Residue replacements in a minibinder against translation initiation factor 6

The target was translation initiation factor 6 from Pyrobaculum aerophilum.

Target sequence: MFDITPIRVFGTSSIGVFIATNNTVTFIPPDVPEKIDDAVRNTLRTSVARFTVARSPLLGIFTVVNDNGVLLPPLVLEEEVRLFKALGLNVDIINTKYTAISNLILAGNKVALVSPLLEPSARKVVADVLGVEVIVDTIAGNPLVGALAVLNSRGLLVAPEATDDDLKKLSEYFKVRVDVGTVNRGKSFLRGGIVVNDNGALVGDETAGPELMRMQQVLG

Starting minibinder sequence: MFKVEEILLIVQFGDIAAQYVRFEDGREKWIPVELEPGTSWLDYTDEELKKMAEEKAEHMLGR

The predicted pose of the binder on its target:
Amino acid sequence: MFDITPIRVFGTSSIGVFIATNNTVTFIPPDVPEKIDDAVRNTLRTSVARFTVARSPLLGIFTVVNDNGVLLPPLVLEEEVRLFKALGLNVDIINTKYTAISNLILAGNKVALVSPLLEPSARKVVADVLGVEVIVDTIAGNPLVGALAVLNSRGLLVAPEATDDDLKKLSEYFKVRVDVGTVNRGKSFLRGGIVVNDNGALVGDETAGPELMRMQQVLG
Amino acid sequence: MFKVEEILLIVQFGDIAAQYVRFEDGREKWIPVELEPGTSWLDYTDEELKKMAEEKAEHMLGR
Repeated sequence: MFDITPIRVFGTSSIGVFIATNNTVTFIPPDVPEKIDDAVRNTLRTSVARFTVARSPLLGIFTVVNDNGVLLPPLVLEEEVRLFKALGLNVDIINTKYTAISNLILAGNKVALVSPLLEPSARKVVADVLGVEVIVDTIAGNPLVGALAVLNSRGLLVAPEATDDDLKKLSEYFKVRVDVGTVNRGKSFLRGGIVVNDNGALVGDETAGPELMRMQQVLG
Repeated sequence: MFKVEEILLIVQFGDIAAQYVRFEDGREKWIPVELEPGTSWLDYTDEELKKMAEEKAEHMLGR
């Protein structure tokens, strides 16, 4: 059963700013209410880790997570890195000038699509930490590939600006079904509104019924 | 109560401008500000960005 639960965090439906997940653990900010922990446990069916990156609550912006590992940006603190490592995942700092690294990497468990903006020298740490083959491409000519799509082991939901060629390429790259959708009443910034794994999704609470049905069709 | 003195850094994440700000009381925090879809932080004045950050900080850090 793939469950979808609408939530709001810190007064916003842009929940993907604050939350990152894989199939075993979900990272949330320390100061969110306990009902968020409950939503994570009931919908995503993971443990909960209340962490920061750069002393910030912006876990969705500042991490790239899959079932194998976590990539962290250069501004991360050593004490924070140790907490991520204690979970038993591969963890490393990505050698990049960019801070909002989740914009640049769309990671599955076997393949990651990496923005051409990311320094080529950083591709090895992406591959090693996340245990993935790295493919370099854009989506609809947009280099911010990590912002425009979300995926799990069954499907990939991508921004509606994606062309038929984009859908075909993504399907070949990730070997899952691919279709377009929106979140939070028509927004293309899917990563910002959806936190998804194989068990379910948390979505921003402005998300309309038709958007939820599309998420179920693609990711469920 | 969350009056922004200076925006020290801005990073864009989709429709979000994550601002690292210093408040007048000396605290420094990351505040994620929602922008109009399809815009960047460069489309806004400093006064607009500070105001957005002050409003968001009240929701995130206020009581």

All structures and effects on binding reported here were computed rather than measured.

(1) Ile16Phe placed an aromatic ring in the binder's second strand, where isoleucine had rested against target Val17 and Phe189. When this replacement was introduced, the predicted verdict for binding was essentially no change. Phe16 kept both partners and reached target Ser14, while binder Asp15 lost its contact with Phe189 and binder Glu34 its hydrogen bond to Ser14. These gains and losses may have offset each other, and the starting design remained the parent.

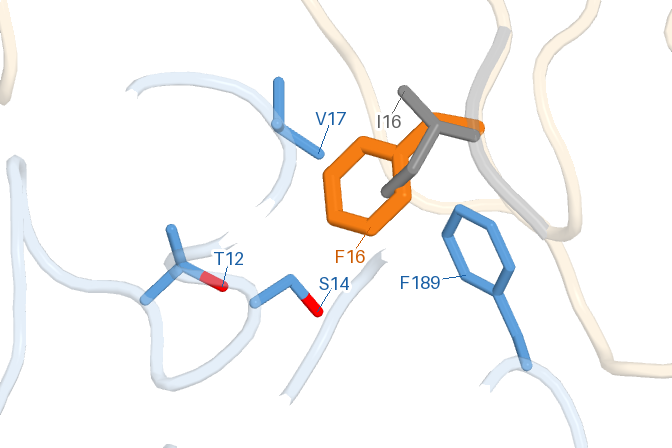
Ile16Phe, with the old side chain in gray, the new one in orange, and target Thr12, Ser14, Val17 and Phe189 in blue. Each close-up shows one of several predicted models, with close polar atoms joined by dashes; the text follows the consensus of the predictions, so the two can differ.

(2) Gly14Pro altered the loop between the binder's first two strands, at a glycine that had only grazed target Asn103 and Phe189. As modelled, the replacement was a loss for binding, and it was not kept. The variant could not be placed reliably on the target, so its contacts were unknown. Proline permits far fewer backbone conformations than glycine and may have distorted the turn.

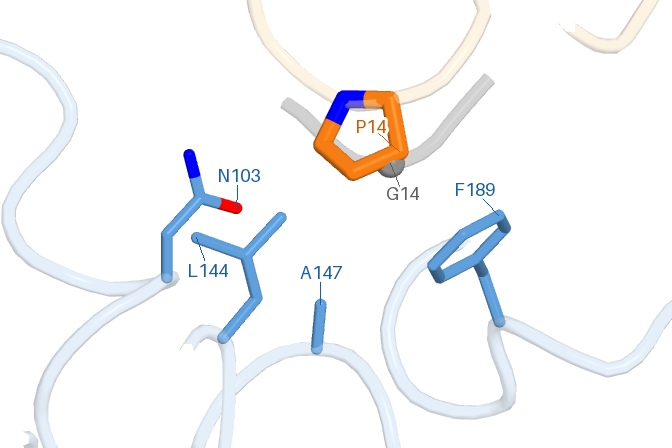
Gly14Pro, shown with target Asn103, Leu144, Ala147 and Phe189.

(3) Ile16Met exchanged the branched side chain lying against target Val17 and Phe189 for a longer, flexible one. The computed binding call was no appreciable change, and the parent was retained. Met16 touched target Ser14 and Val17 but not Phe189. Elsewhere, binder Phe13 traded target Val17 for Ala147, and binder Val11 and His59 reached target Phe62 and Phe10, respectively. Position 16 appeared to tolerate longer hydrophobic side chains without benefiting from them.

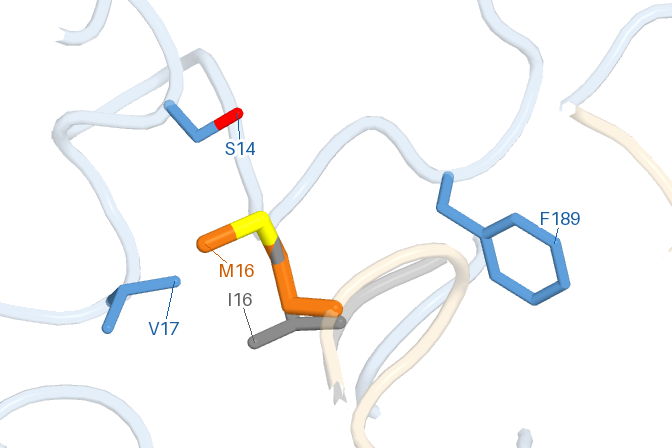
Ile16Met, shown with target Ser14, Val17 and Phe189.

(4) Phe13Val, Glu34Val and Met60Leu were made together. In the binder's first strand, Phe13 had nestled among target Val17, Ile61, Ser102, Asn103, Phe189 and Arg191. Glu34, in the third strand, had hydrogen-bonded to target Thr12 and Ser14, and Met60, in the helix, had touched target Phe10. Set against the parent, this variant was predicted to be a far weaker binder and was discarded. No dependable binding arrangement emerged. Removal of the large ring and of the hydrogen bonds were both plausible causes, but the three effects could not be separated.

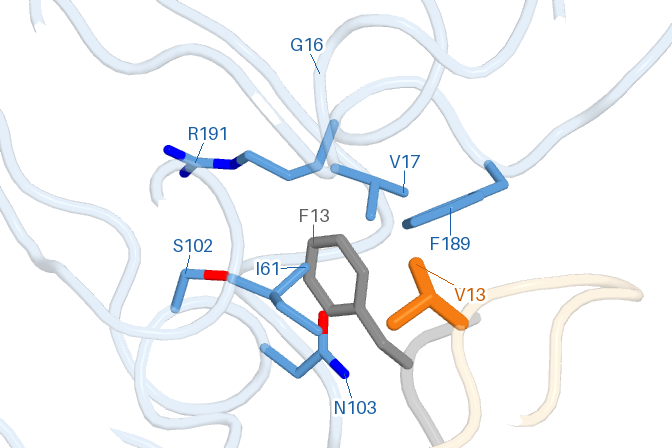
Phe13Val, shown with target residues including Val17, Ile61, Ser102, Phe189 and Arg191.

(5) Ile16Phe was combined with Trp30Phe and Val33Ile, the latter two in the binder's third strand. Ile16 had contacted target Val17 and Phe189, Trp30 had lain against target Ser56, Leu58 and Phe62, and Val33 had lacked a consistent partner. With these replacements, the binder was expected to bind far less tightly, and none was kept. Its position on the target was uncertain. Because Ile16Phe alone had been neutral, suspicion fell on the third-strand replacements or on the combination.

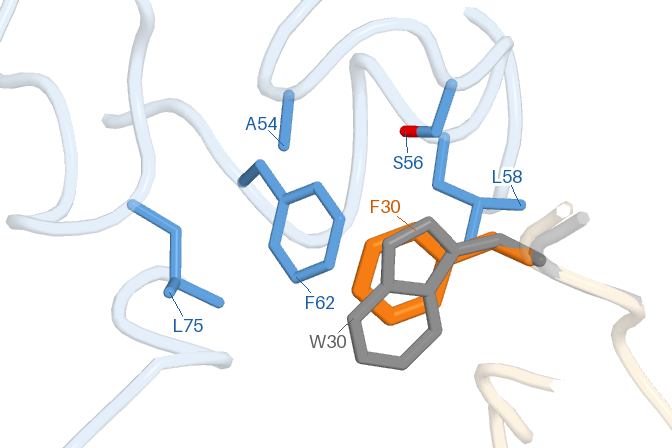
Trp30Phe, shown with target Ala54, Ser56, Leu58, Phe62 and Leu75.

(6) Lys56Met removed a positive charge from the binder's helix, where lysine had hydrogen-bonded to the backbone of target Phe10 and leaned on Thr12. The predicted verdict was greatly improved binding, and this variant became the parent. Met56 gave up those interactions and instead packed against Phe10. A flexible, nonpolar side chain probably suited this aromatic loop residue better, and it may also have avoided the cost of partly shielding a charge from water.

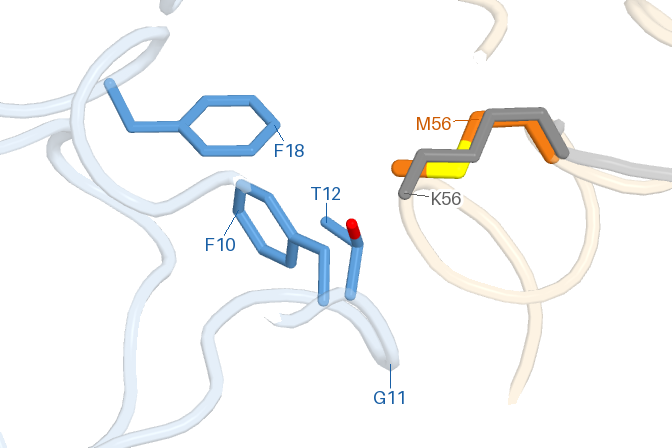
Lys56Met, shown with target Phe10, Gly11, Thr12 and Phe18.

(7) Ala18Glu put an acidic residue in the binder's second strand, where alanine had made only glancing contact with target Leu58 and Ile61. Once it was introduced, the prediction for binding was severe impairment, and the parent was retained. No reliable complex was obtained. Glutamate was probably too large for the space, or its charge was poorly accommodated beside two hydrophobic side chains that could offer no hydrogen bonds.

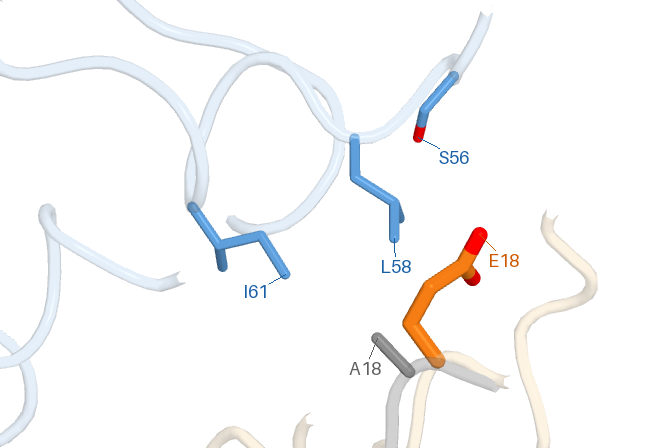
Ala18Glu, shown with target Ser56, Leu58 and Ile61.

(8) Trp30Phe, now made alone, reduced the size of the binder's aromatic group against target Ser56, Leu58 and Phe62. Judged by the prediction, it was a large loss for binding and was not adopted. Phe30 touched the same residues, and binder Phe13, Ile16 and Met56 even gained contacts with target Ala147, Ser14 and Thr12, respectively. The contacts therefore did not explain the result, although tryptophan's broader ring may have covered this patch more completely.

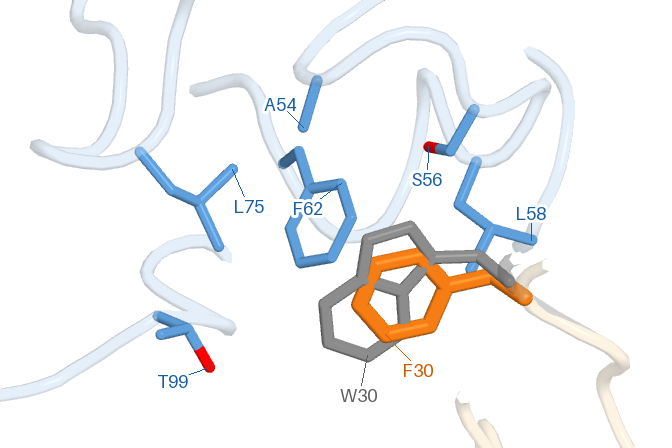
Trp30Phe, shown with target residues including Ser56, Leu58, Phe62 and Thr99.

(9) Pro32Ala replaced a proline in the binder's third strand that had sat against target Val17, Phe18 and Leu58. The computed binding call was a loss, so proline was retained. Ala32 merely brushed target Thr12 and Phe18. Binder Val11 gained contacts with target Leu58, Ile61 and Phe62, but binder Trp30 and Met56 parted from target Phe62 and Phe10, respectively, and binder Glu34 lost its hydrogen bond to Ser14. The rigid proline ring probably both filled a hydrophobic patch and helped to position its neighbors.

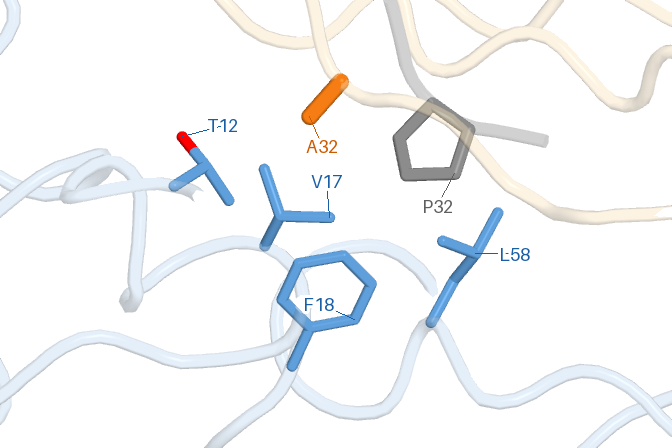
Pro32Ala, shown with target Thr12, Val17, Phe18 and Leu58.

(10) Ile16Val trimmed one carbon from a second-strand side chain that, in the current parent, had contacted target Val17. Compared with that parent, the variant was predicted to be a stronger binder and took its place. Val16 still touched Val17, and binder His59 gained a contact with target Gly11. Since phenylalanine and methionine had been neutral here in the starting design, simple crowding was a doubtful explanation. Valine, which favors strands, may have let the binder settle slightly differently.

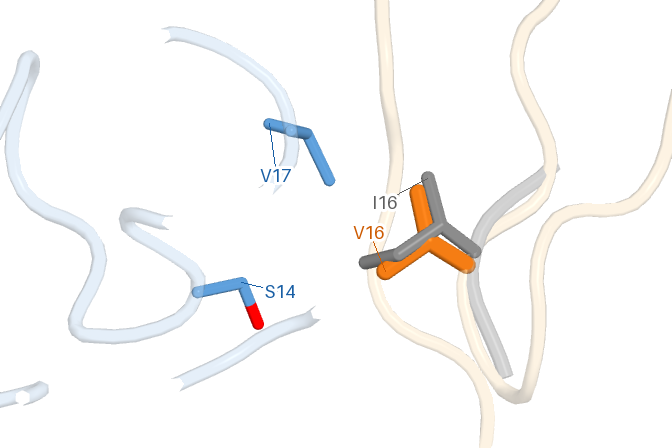
Ile16Val, shown with target Ser14 and Val17.

(11) Phe13Gln, Ala18Ile and Met56Asp altered the binder's first strand, second strand and helix at once. Phe13 had contacted target Val17, Ile61, Ser102 and Arg191, Ala18 had skimmed target Leu58 and Ile61, and Met56 had rested on target Phe10. With these replacements, the binder was expected to bind much less tightly, and the variant was dropped. Its binding geometry could not be established. Polar groups at two hydrophobic contacts and extra bulk at position 18 could each have contributed.

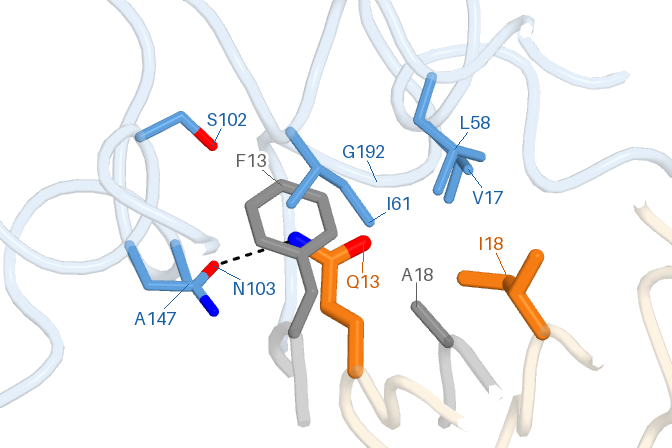
Phe13Gln and Ala18Ile, shown with target residues including Val17, Leu58, Ile61 and Ser102.

(12) Gly14Pro was made again, now in the parent carrying Met56 and Val16, where the loop glycine had lightly touched target Asn103, Ala147 and Phe189. The modelled verdict was reduced binding, and glycine stayed. This time Pro14 could be placed, against target Leu144, Ala147 and Phe189. However, binder Phe13 lost target Ser102 and Arg191, and binder Glu34 no longer packed against Ser14. The stiffer turn may have gained its contacts at the expense of the neighboring phenylalanine.

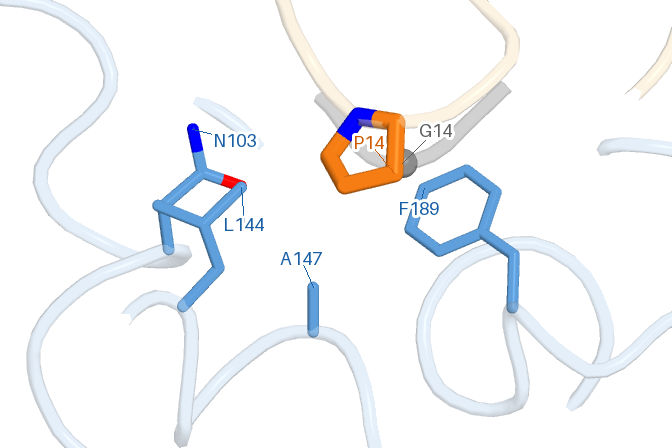
Gly14Pro, shown beside target Asn103, Leu144, Ala147 and Phe189.

(13) Glu34Trp brought a bulky aromatic group to the third-strand position that had hydrogen-bonded to target Thr12 and Ser14. When it was introduced, the predicted result for binding was strong impairment, and the parent was kept. Trp34 lay against target Thr12, Ser14 and Phe18 but hydrogen-bonded only to Ser14. Binder Asp15 gained a salt bridge with target Lys187, whereas binder Phe13, Pro32 and His59 lost target Arg191, Val17 and Gly11, respectively. The ring probably matched the loop's hydroxyl groups less well than a carboxylate and disturbed packing elsewhere.

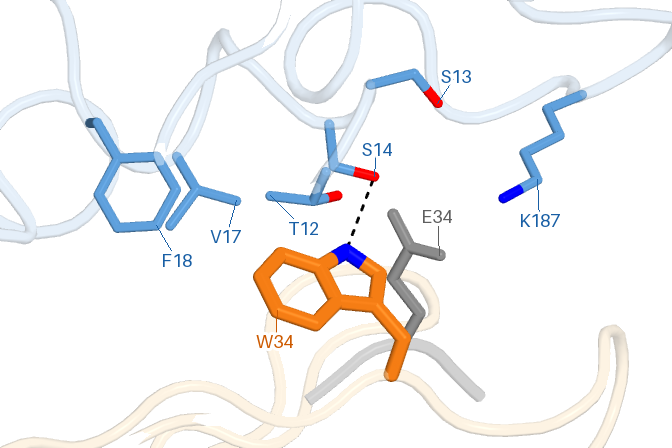
Glu34Trp, shown with target residues including Thr12, Ser14, Phe18 and Lys187.

(14) Leu9Asp in the binder's first strand, Leu42Glu in a loop and Lys51Ala in the helix were made together. None of the original residues had been in steady contact with the target. As modelled, the combination was a gain for binding, and it became the parent. The new residues also lacked steady target partners, so contacts did not account for the gain. A more negative net charge or an effect on the binder's fold might have contributed, but no single replacement could be credited.

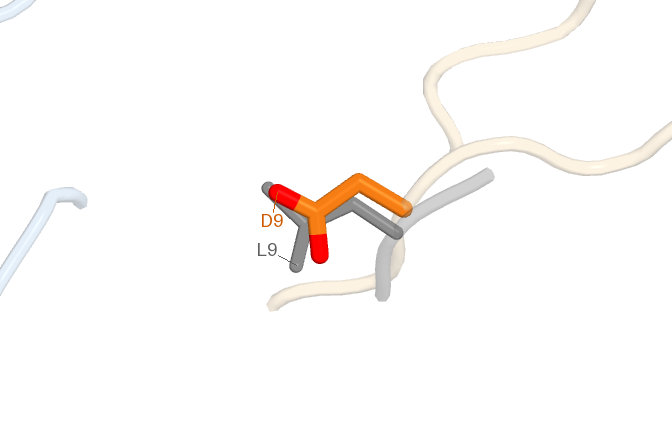
Leu9Asp, with no target residue near enough to be drawn.

(15) Pro37Asp added a carboxylate to a binder loop, at a proline that had made no lasting contact with the target. The computed binding call was essentially no change, and the replacement was not carried forward. Binder Asp37 and Asp15 formed salt bridges with target Lys187, and binder Arg63 formed a salt bridge with target Asp31 and a hydrogen bond to its backbone. Meanwhile, binder Phe13 lost target Val17. Competition from water may have limited the value of the charge pairs, or the lost packing may have cancelled it.

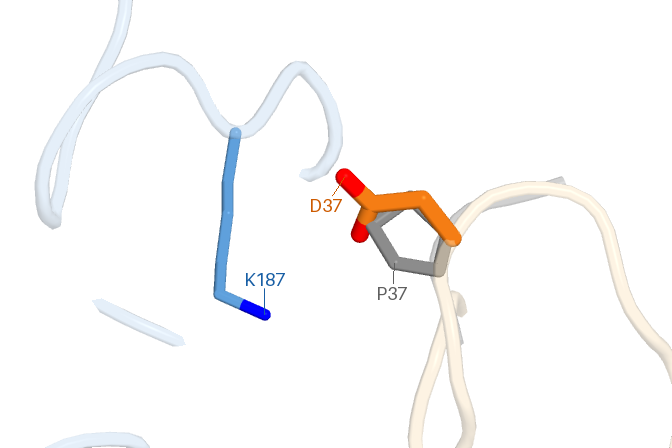
Pro37Asp, shown with target Lys187.

The best design overall was variant 14, which carried Leu9Asp, Ile16Val, Leu42Glu, Lys51Ala and Lys56Met. Its interface was modelled with confidence, and it was predicted to bind far better than the starting design.

Final sequence: MFKVEEILDIVQFGDVAAQYVRFEDGREKWIPVELEPGTSWEDYTDEELKAMAEEMAEHMLGR

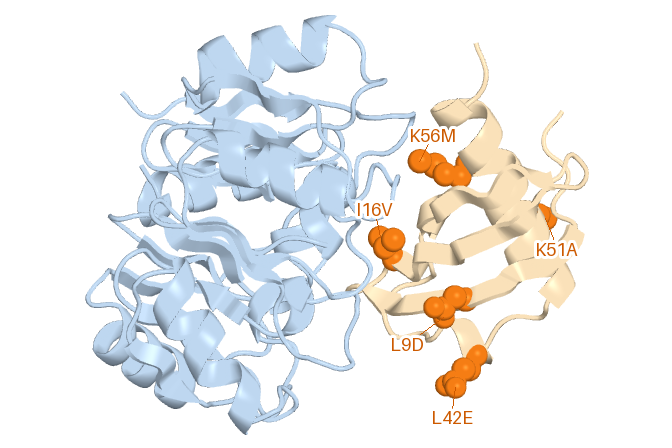
The whole final complex, with the target in pale blue, the binder in pale orange and the side chains that differ from the start as orange spheres.

Against this target, the predictions favored a largely hydrophobic binding face. Binder Phe13 supplied an aromatic ring among target Val17, Ile61, Ser102, Ala147 and Arg191, although it was never replaced alone. Tryptophan was preferred to phenylalanine at binder position 30, against target Ser56, Leu58 and Phe62, and proline to alanine at 32, against target Val17, Phe18 and Leu58. Methionine was strongly preferred to lysine at 56, where it joined binder His59 and Met60 around target Phe10. The predictions also favored valine at 16, flexible glycine at 14, small alanine at 18 and a hydrogen-bonding glutamate at 34, facing target Thr12 and Ser14, along with Asp9, Glu42 and Ala51 as a group. They argued against proline at 14, an acidic side chain at 18 and a bulky ring at 34, and showed no net benefit from extra salt bridges when packing elsewhere was lost.